# Tuning a minibinder against an ArsR family regulator

The target is a DNA-binding transcriptional regulator of the ArsR family from Rhizobiaceae: MQALLVDPHAVIQASNLLAVMANQKRLHILDVLRQHETSVGSLAIQVGLSPSALSQHLGKLRGARLVTTRREAQTIFYFCKSPRVRFLLKALYEIYGIEDFPQESSLLEAETVQMDLVALATTRE

The starting design is a 66-residue minibinder: SSSVSREELEALNEKYKDIFAPALEYILRKQGASEEQIEESMEVFGEAWKKQAPEDIKDMERDYNQ

Computed backbone of the complex, before any changes:
Amino acid sequence: MQALLVDPHAVIQASNLLAVMANQKRLHILDVLRQHETSVGSLAIQVGLSPSALSQHLGKLRGARLVTTRREAQTIFYFCKSPRVRFLLKALYEIYGIEDFPQESSLLEAETVQMDLVALATTRE
Amino acid sequence: SSSVSREELEALNEKYKDIFAPALEYILRKQGASEEQIEESMEVFGEAWKKQAPEDIKDMERDYNQ
Repeated sequence: MQALLVDPHAVIQASNLLAVMANQKRLHILDVLRQHETSVGSLAIQVGLSPSALSQHLGKLRGARLVTTRREAQTIFYFCKSPRVRFLLKALYEIYGIEDFPQESSLLEAETVQMDLVALATTRE
Repeated sequence: SSSVSREELEALNEKYKDIFAPALEYILRKQGASEEQIEESMEVFGEAWKKQAPEDIKDMERDYNQ
């Protein structure tokens, strides 16, 4: 494991990363995309956004360099391979007592049931 | 009339900050960061979140009142 956070630049990058992730829909998008590549159409359905709203969130995630694209024929797929996003999501699962952190898959043909991380944010007591 | 108020969205946005701050501290400790580094990182996080909060509220207004 790299000790990226002992570097002042890494501290700033981690803080900026968290600011981008600390949004209901962007957190949900990242959790989907770290598990497998997802087409824009499928992603919109999974996170419950209109195509326009999804496009704006994806723009912010691309600008923060948290997601990447790949074209296959006429379809654009998004994915997230950021090790820091993975660690933060796993830490959220651990801290809030959520069992089973979904594993990454590079070639999943069936849609994966997406965990709703909004429940993490609304947990009380 | 059934739309989410800006005040409610601000409260929701702050819940995300409150969830992520302990996660940041937890990760830093697991990475072996010193107490001084953790303090610096938590301060930088708070400033970054504060700077992004107005835009995040605007995004949430769009998402929830669509």

The binder's first helix lies on a largely hydrophobic surface that includes target L18, L92 and I95. Its second helix runs past target S15 and A19 toward a polar patch around target R26, H57 and K60.

All structures and outcomes here come from computational prediction, not laboratory measurement. Each round is compared with the template, the best design so far. Residues belong to the binder unless marked as the target's.

## Round 1: Q52I

Q: What does isoleucine do in place of Q52, in the second helix?

A: Q52I ranks worse. Glutamine rests against target A19, but the variant cannot be placed reliably, so the cause is unclear.

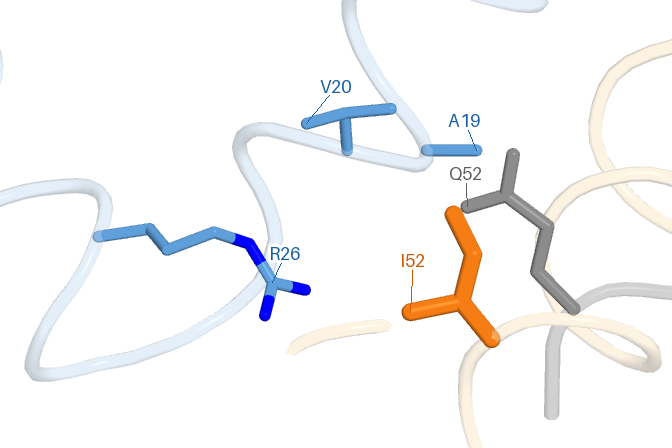
Q52I is shown near target A19, V20 and R26, with the old side chain gray, the new orange and target residues blue. These views use one predicted model apiece and draw its polar contacts as dashes; the text follows the consensus of the predictions, so the two can differ.

## Round 2: Y16K

Q: Can lysine replace Y16 in the first helix?

A: Y16K is predicted to destabilize the complex. Tyrosine covers target A22, N23, Q24 and A121. A slender, charged chain probably cannot match that coverage, though the variant's position is uncertain.

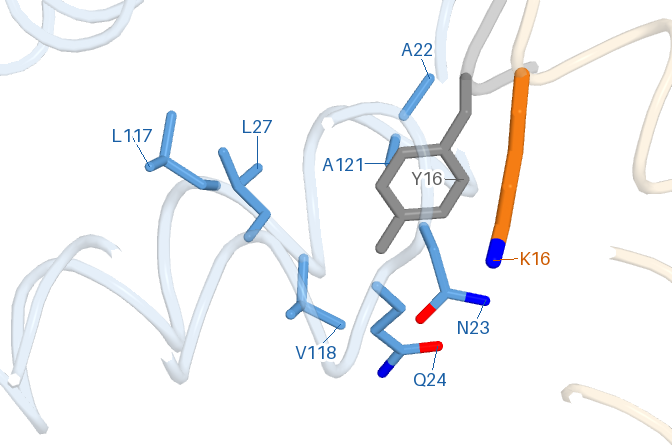
Y16K is shown with target A22, N23, Q24 and A121.

## Round 3: D56N

Q: Does D56, in the second helix, need its charge?

A: D56N ranks about the same and is not kept. The salt bridge to target R26 gives way to hydrogen bonds with that arginine and the target A19 backbone, which apparently compensate.

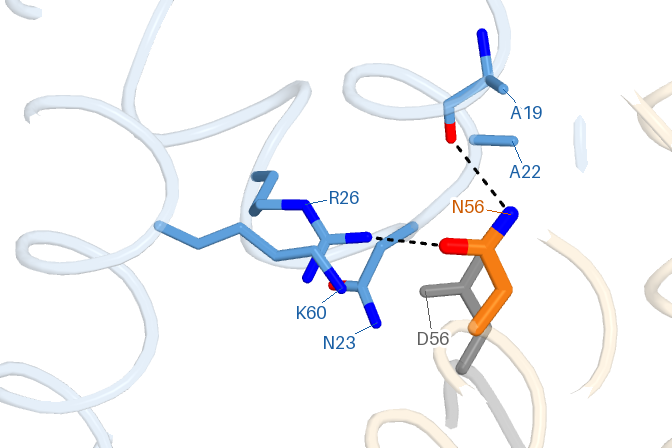
D56N is shown with target A19 and R26.

## Round 4: D63R

Q: What follows a charge reversal late in the second helix?

A: D63R ranks far lower. Aspartate hydrogen-bonds to target H57, whereas the variant has no dependable placement. A long, positive side chain may fit poorly in this basic neighborhood.

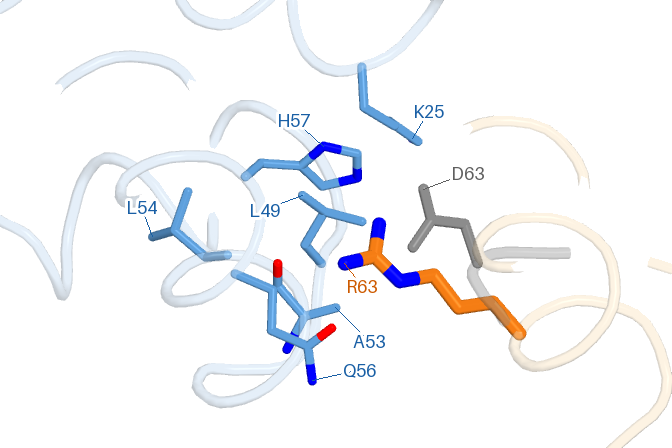
D63R, overlaid on the earlier design's pose, is shown with target K25, L49 and H57.

## Round 5: Y26A

Q: What happens when Y26, in the first helix, shrinks to alanine?

A: Y26A ranks worse. Tyrosine lies against target A91 and I95 and hydrogen-bonds to target E94. The new arrangement is unresolved, but alanine lacks both the ring and the hydroxyl.

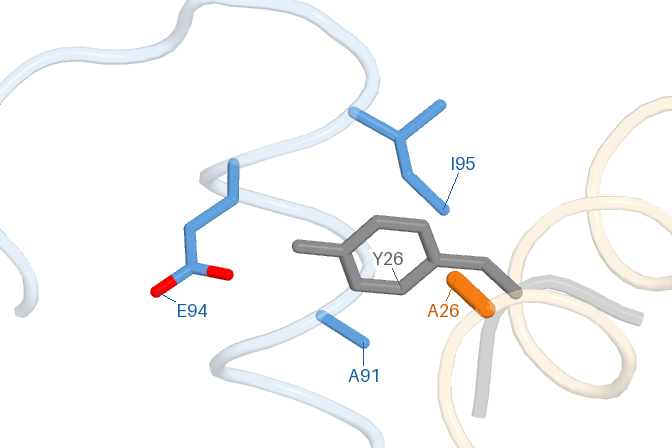
Y26A is shown with target A91, E94 and I95.

## Round 6: L12W and Y26K

Q: How do tryptophan and lysine fare together in the first helix?

A: The pair ranks lower. L12 has no consistent target partner, and although K26 could in principle pair with target E94, no reliable structure supports this. Losing the tyrosine may again matter, but neither substitution is tested alone.

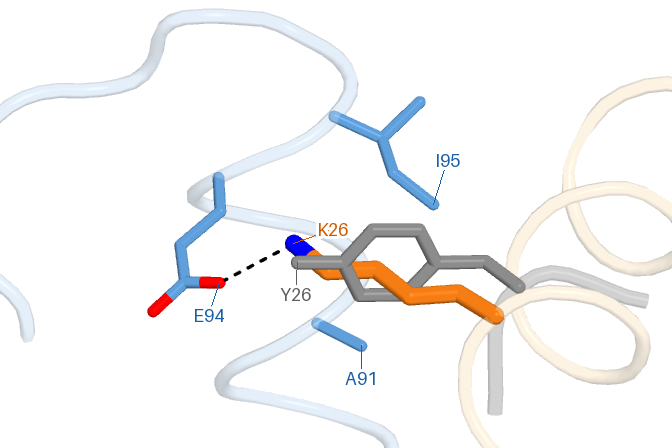
Y26K is shown with target A91, E94 and I95.

## Round 7: S41H

Q: Does histidine suit position 41 in the second helix?

A: S41H is predicted to destabilize the complex. Serine hydrogen-bonds to target S15 through its backbone. A ring may crowd this close approach, though the variant's geometry is uncertain.

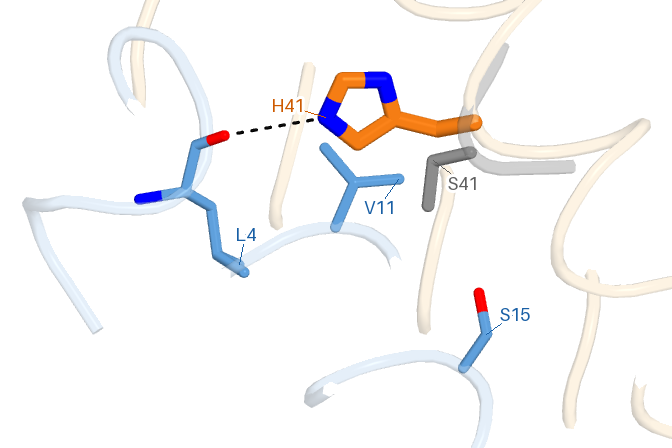
S41H is shown with target L4, V11 and S15.

## Round 8: A23V

Q: What does valine do in place of A23, in the first helix?

A: A23V ranks better and enters the template. Alanine touches target L92, while valine also reaches target L18 and I95, probably filling spare hydrophobic space. Nearby, I27 trades target L88 and A91 for target L4.

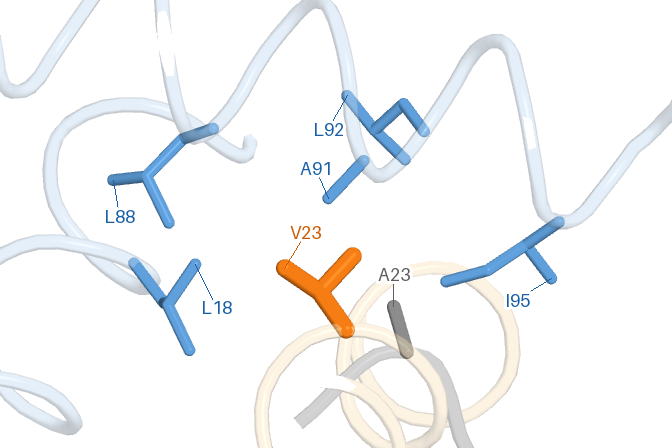
A23V is shown with target L18, L92 and I95.

## Round 9: L24R and W49Y

Q: What comes of arginine in the first helix and a smaller ring in the second?

A: Together they rank far worse. R24 meets target L18, which leucine only grazes, while Y49 keeps tryptophan's contact with target A19 but loses target A22. Y26 also loses its hydrogen bond to target E94. Charge on a hydrophobic surface, the smaller ring or both could be responsible.

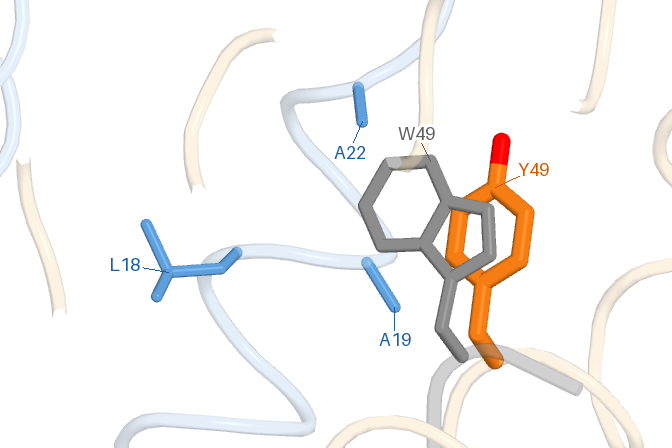
W49Y is shown with target L18, A19 and A22.

## Round 10: F45Y and Q52M

Q: How do tyrosine and methionine fare together in the second helix?

A: The pair ranks higher, and both join the template. Y45 keeps phenylalanine's contacts with target S15 and L18, and its backbone now hydrogen-bonds to that serine. M52 stays on target A19 and exchanges target N16 for V20. Flexible methionine may fit where branched isoleucine does not, but the credit cannot be divided between the substitutions.

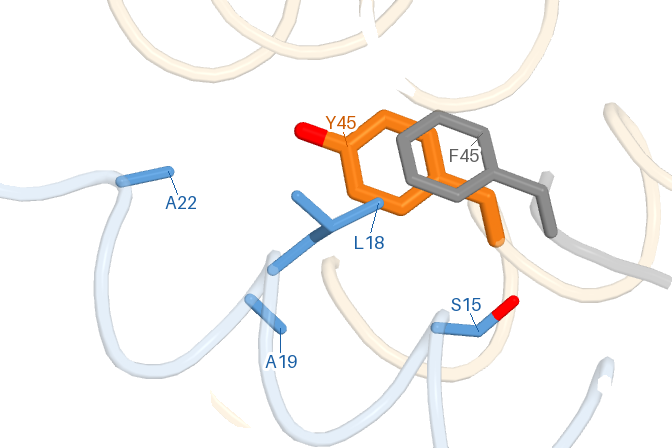
F45Y is shown with target S15, L18 and A19.

## Round 11: D56V

Q: Can position 56 take a hydrophobic side chain?

A: D56V is predicted to destabilize the complex greatly. The salt bridge to target R26 disappears, valine merely brushes target A19 and A22, and the binder shifts. Given the asparagine result, a polar partner for that arginine seems more important than charge.

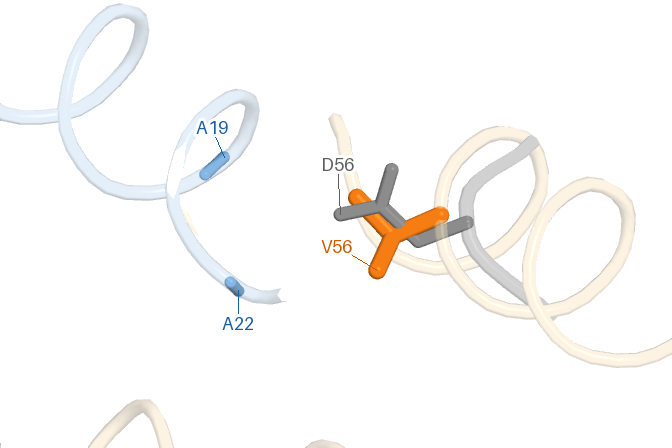
D56V is shown with target A19 and A22, the old binder overlaid on the new pose.

## Round 12: L24A

Q: What does trimming L24 to alanine do?

A: L24A ranks far lower. In this template leucine sits against target L18, which alanine hardly reaches, and Y45 loses its hydrogen bond to target S15. Leucine's bulk may help seat both helices.

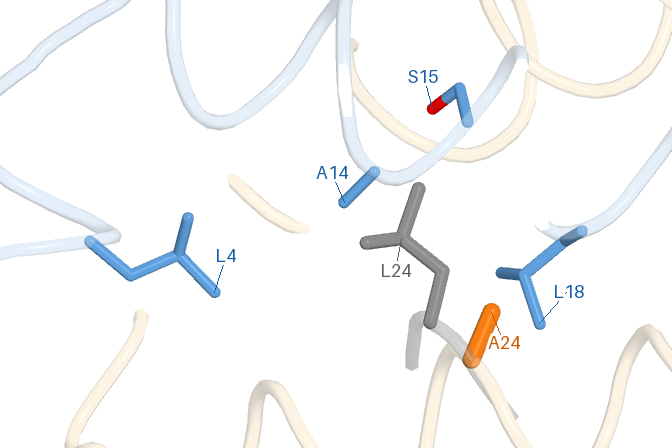
L24A is shown with target S15 and L18.

## Round 13: S41R

Q: How does arginine compare with serine at position 41?

A: S41R ranks far worse. Serine now only skims target V11 and S15, whereas arginine contacts that valine and hydrogen-bonds to the backbone of target L4 and L5. These gains do not explain the result, though losses elsewhere might: L24 leaves target L18, and E55 stops leaning on target K60.

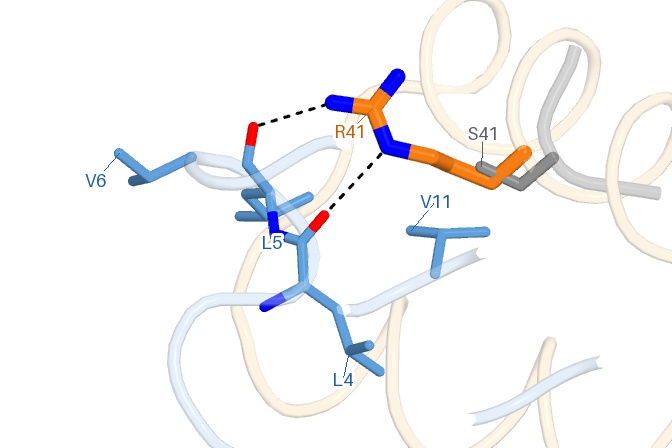
S41R is shown with target L4, L5 and V11.

## Round 14: L24M

Q: Can methionine stand in for L24?

A: L24M ranks lower. Methionine retains target L18 and adds target A14 and S15, but the hydrogen bond from Y45 to that serine is lost. Shape appears to matter alongside hydrophobicity.

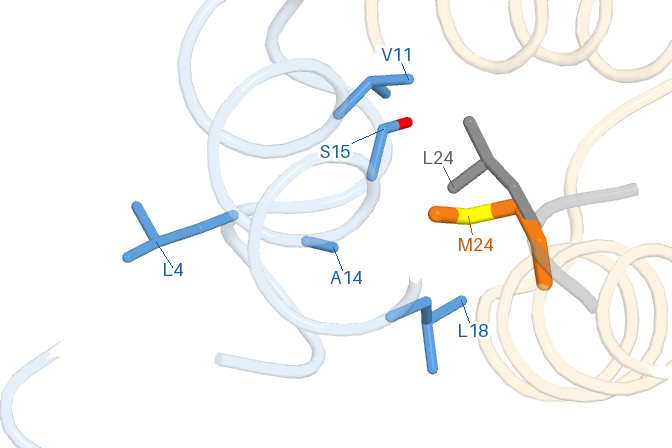
L24M is shown with target A14, S15 and L18.

## Round 15: P22R

Q: What happens when arginine replaces P22 in the first helix?

A: P22R is predicted to stabilize the complex and is carried forward. Its contact moves from target I95 to Y96, while I19 loses its backbone hydrogen bond to that tyrosine. Arginine often lies well against aromatic rings, and removing proline may also relax the helix.

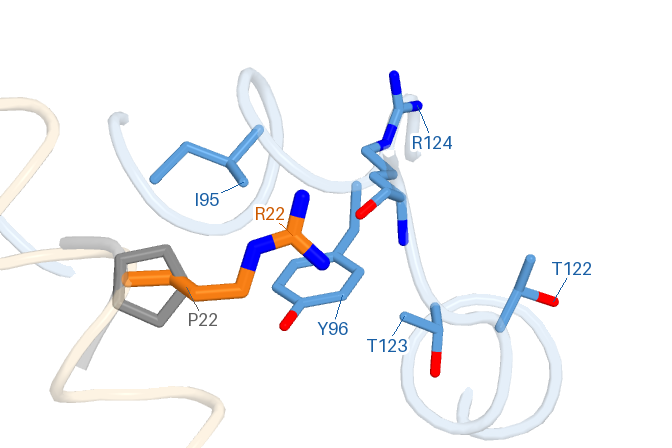
P22R is shown with target I95, Y96 and R124.

## Round 16: E55D

Q: Does the length of E55, in the second helix, matter?

A: E55D leaves the ranking essentially unchanged, so the template stays. Glutamate forms a salt bridge with target K60, which aspartate scarcely touches. D59 also pairs with that lysine in the template, perhaps cushioning the loss.

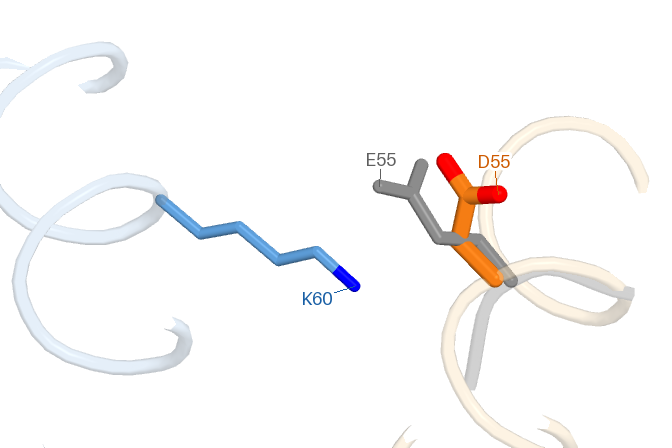
E55D is shown with target K60.

## The final design: P22R, A23V, F45Y and Q52M

The best design overall comes from round 15 and ranks far better than the start: SSSVSREELEALNEKYKDIFARVLEYILRKQGASEEQIEESMEVYGEAWKKMAPEDIKDMERDYNQ

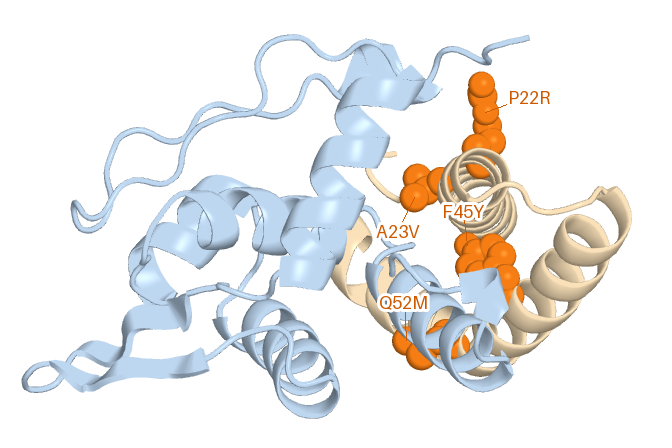
The final complex has the target pale blue, the binder pale orange and the substituted side chains as orange spheres.

## What this target wants

Along the first helix, the predictions favor closely fitted nonpolar side chains: aromatic Y16 and F20 around target A22, valine at 23 among target L18, L92 and I95, leucine at 24, and tyrosine at 26 beside target E94. They also prefer arginine to proline at 22, next to target Y96.

Along the second helix, they favor small serine at 41 and the combination of Y45 and M52 over target S15 to V20. The polar patch suits aspartate or asparagine at 56 for target R26 and aspartate at 63 for target H57, while either acid serves at 55.

The predictions discourage removing the rings at 16 and 26, replacing L24, enlarging S41, and placing isoleucine at 52, valine at 56 or arginine at 63. Extra contacts alone do not ensure a higher rank, especially when existing ones are disturbed.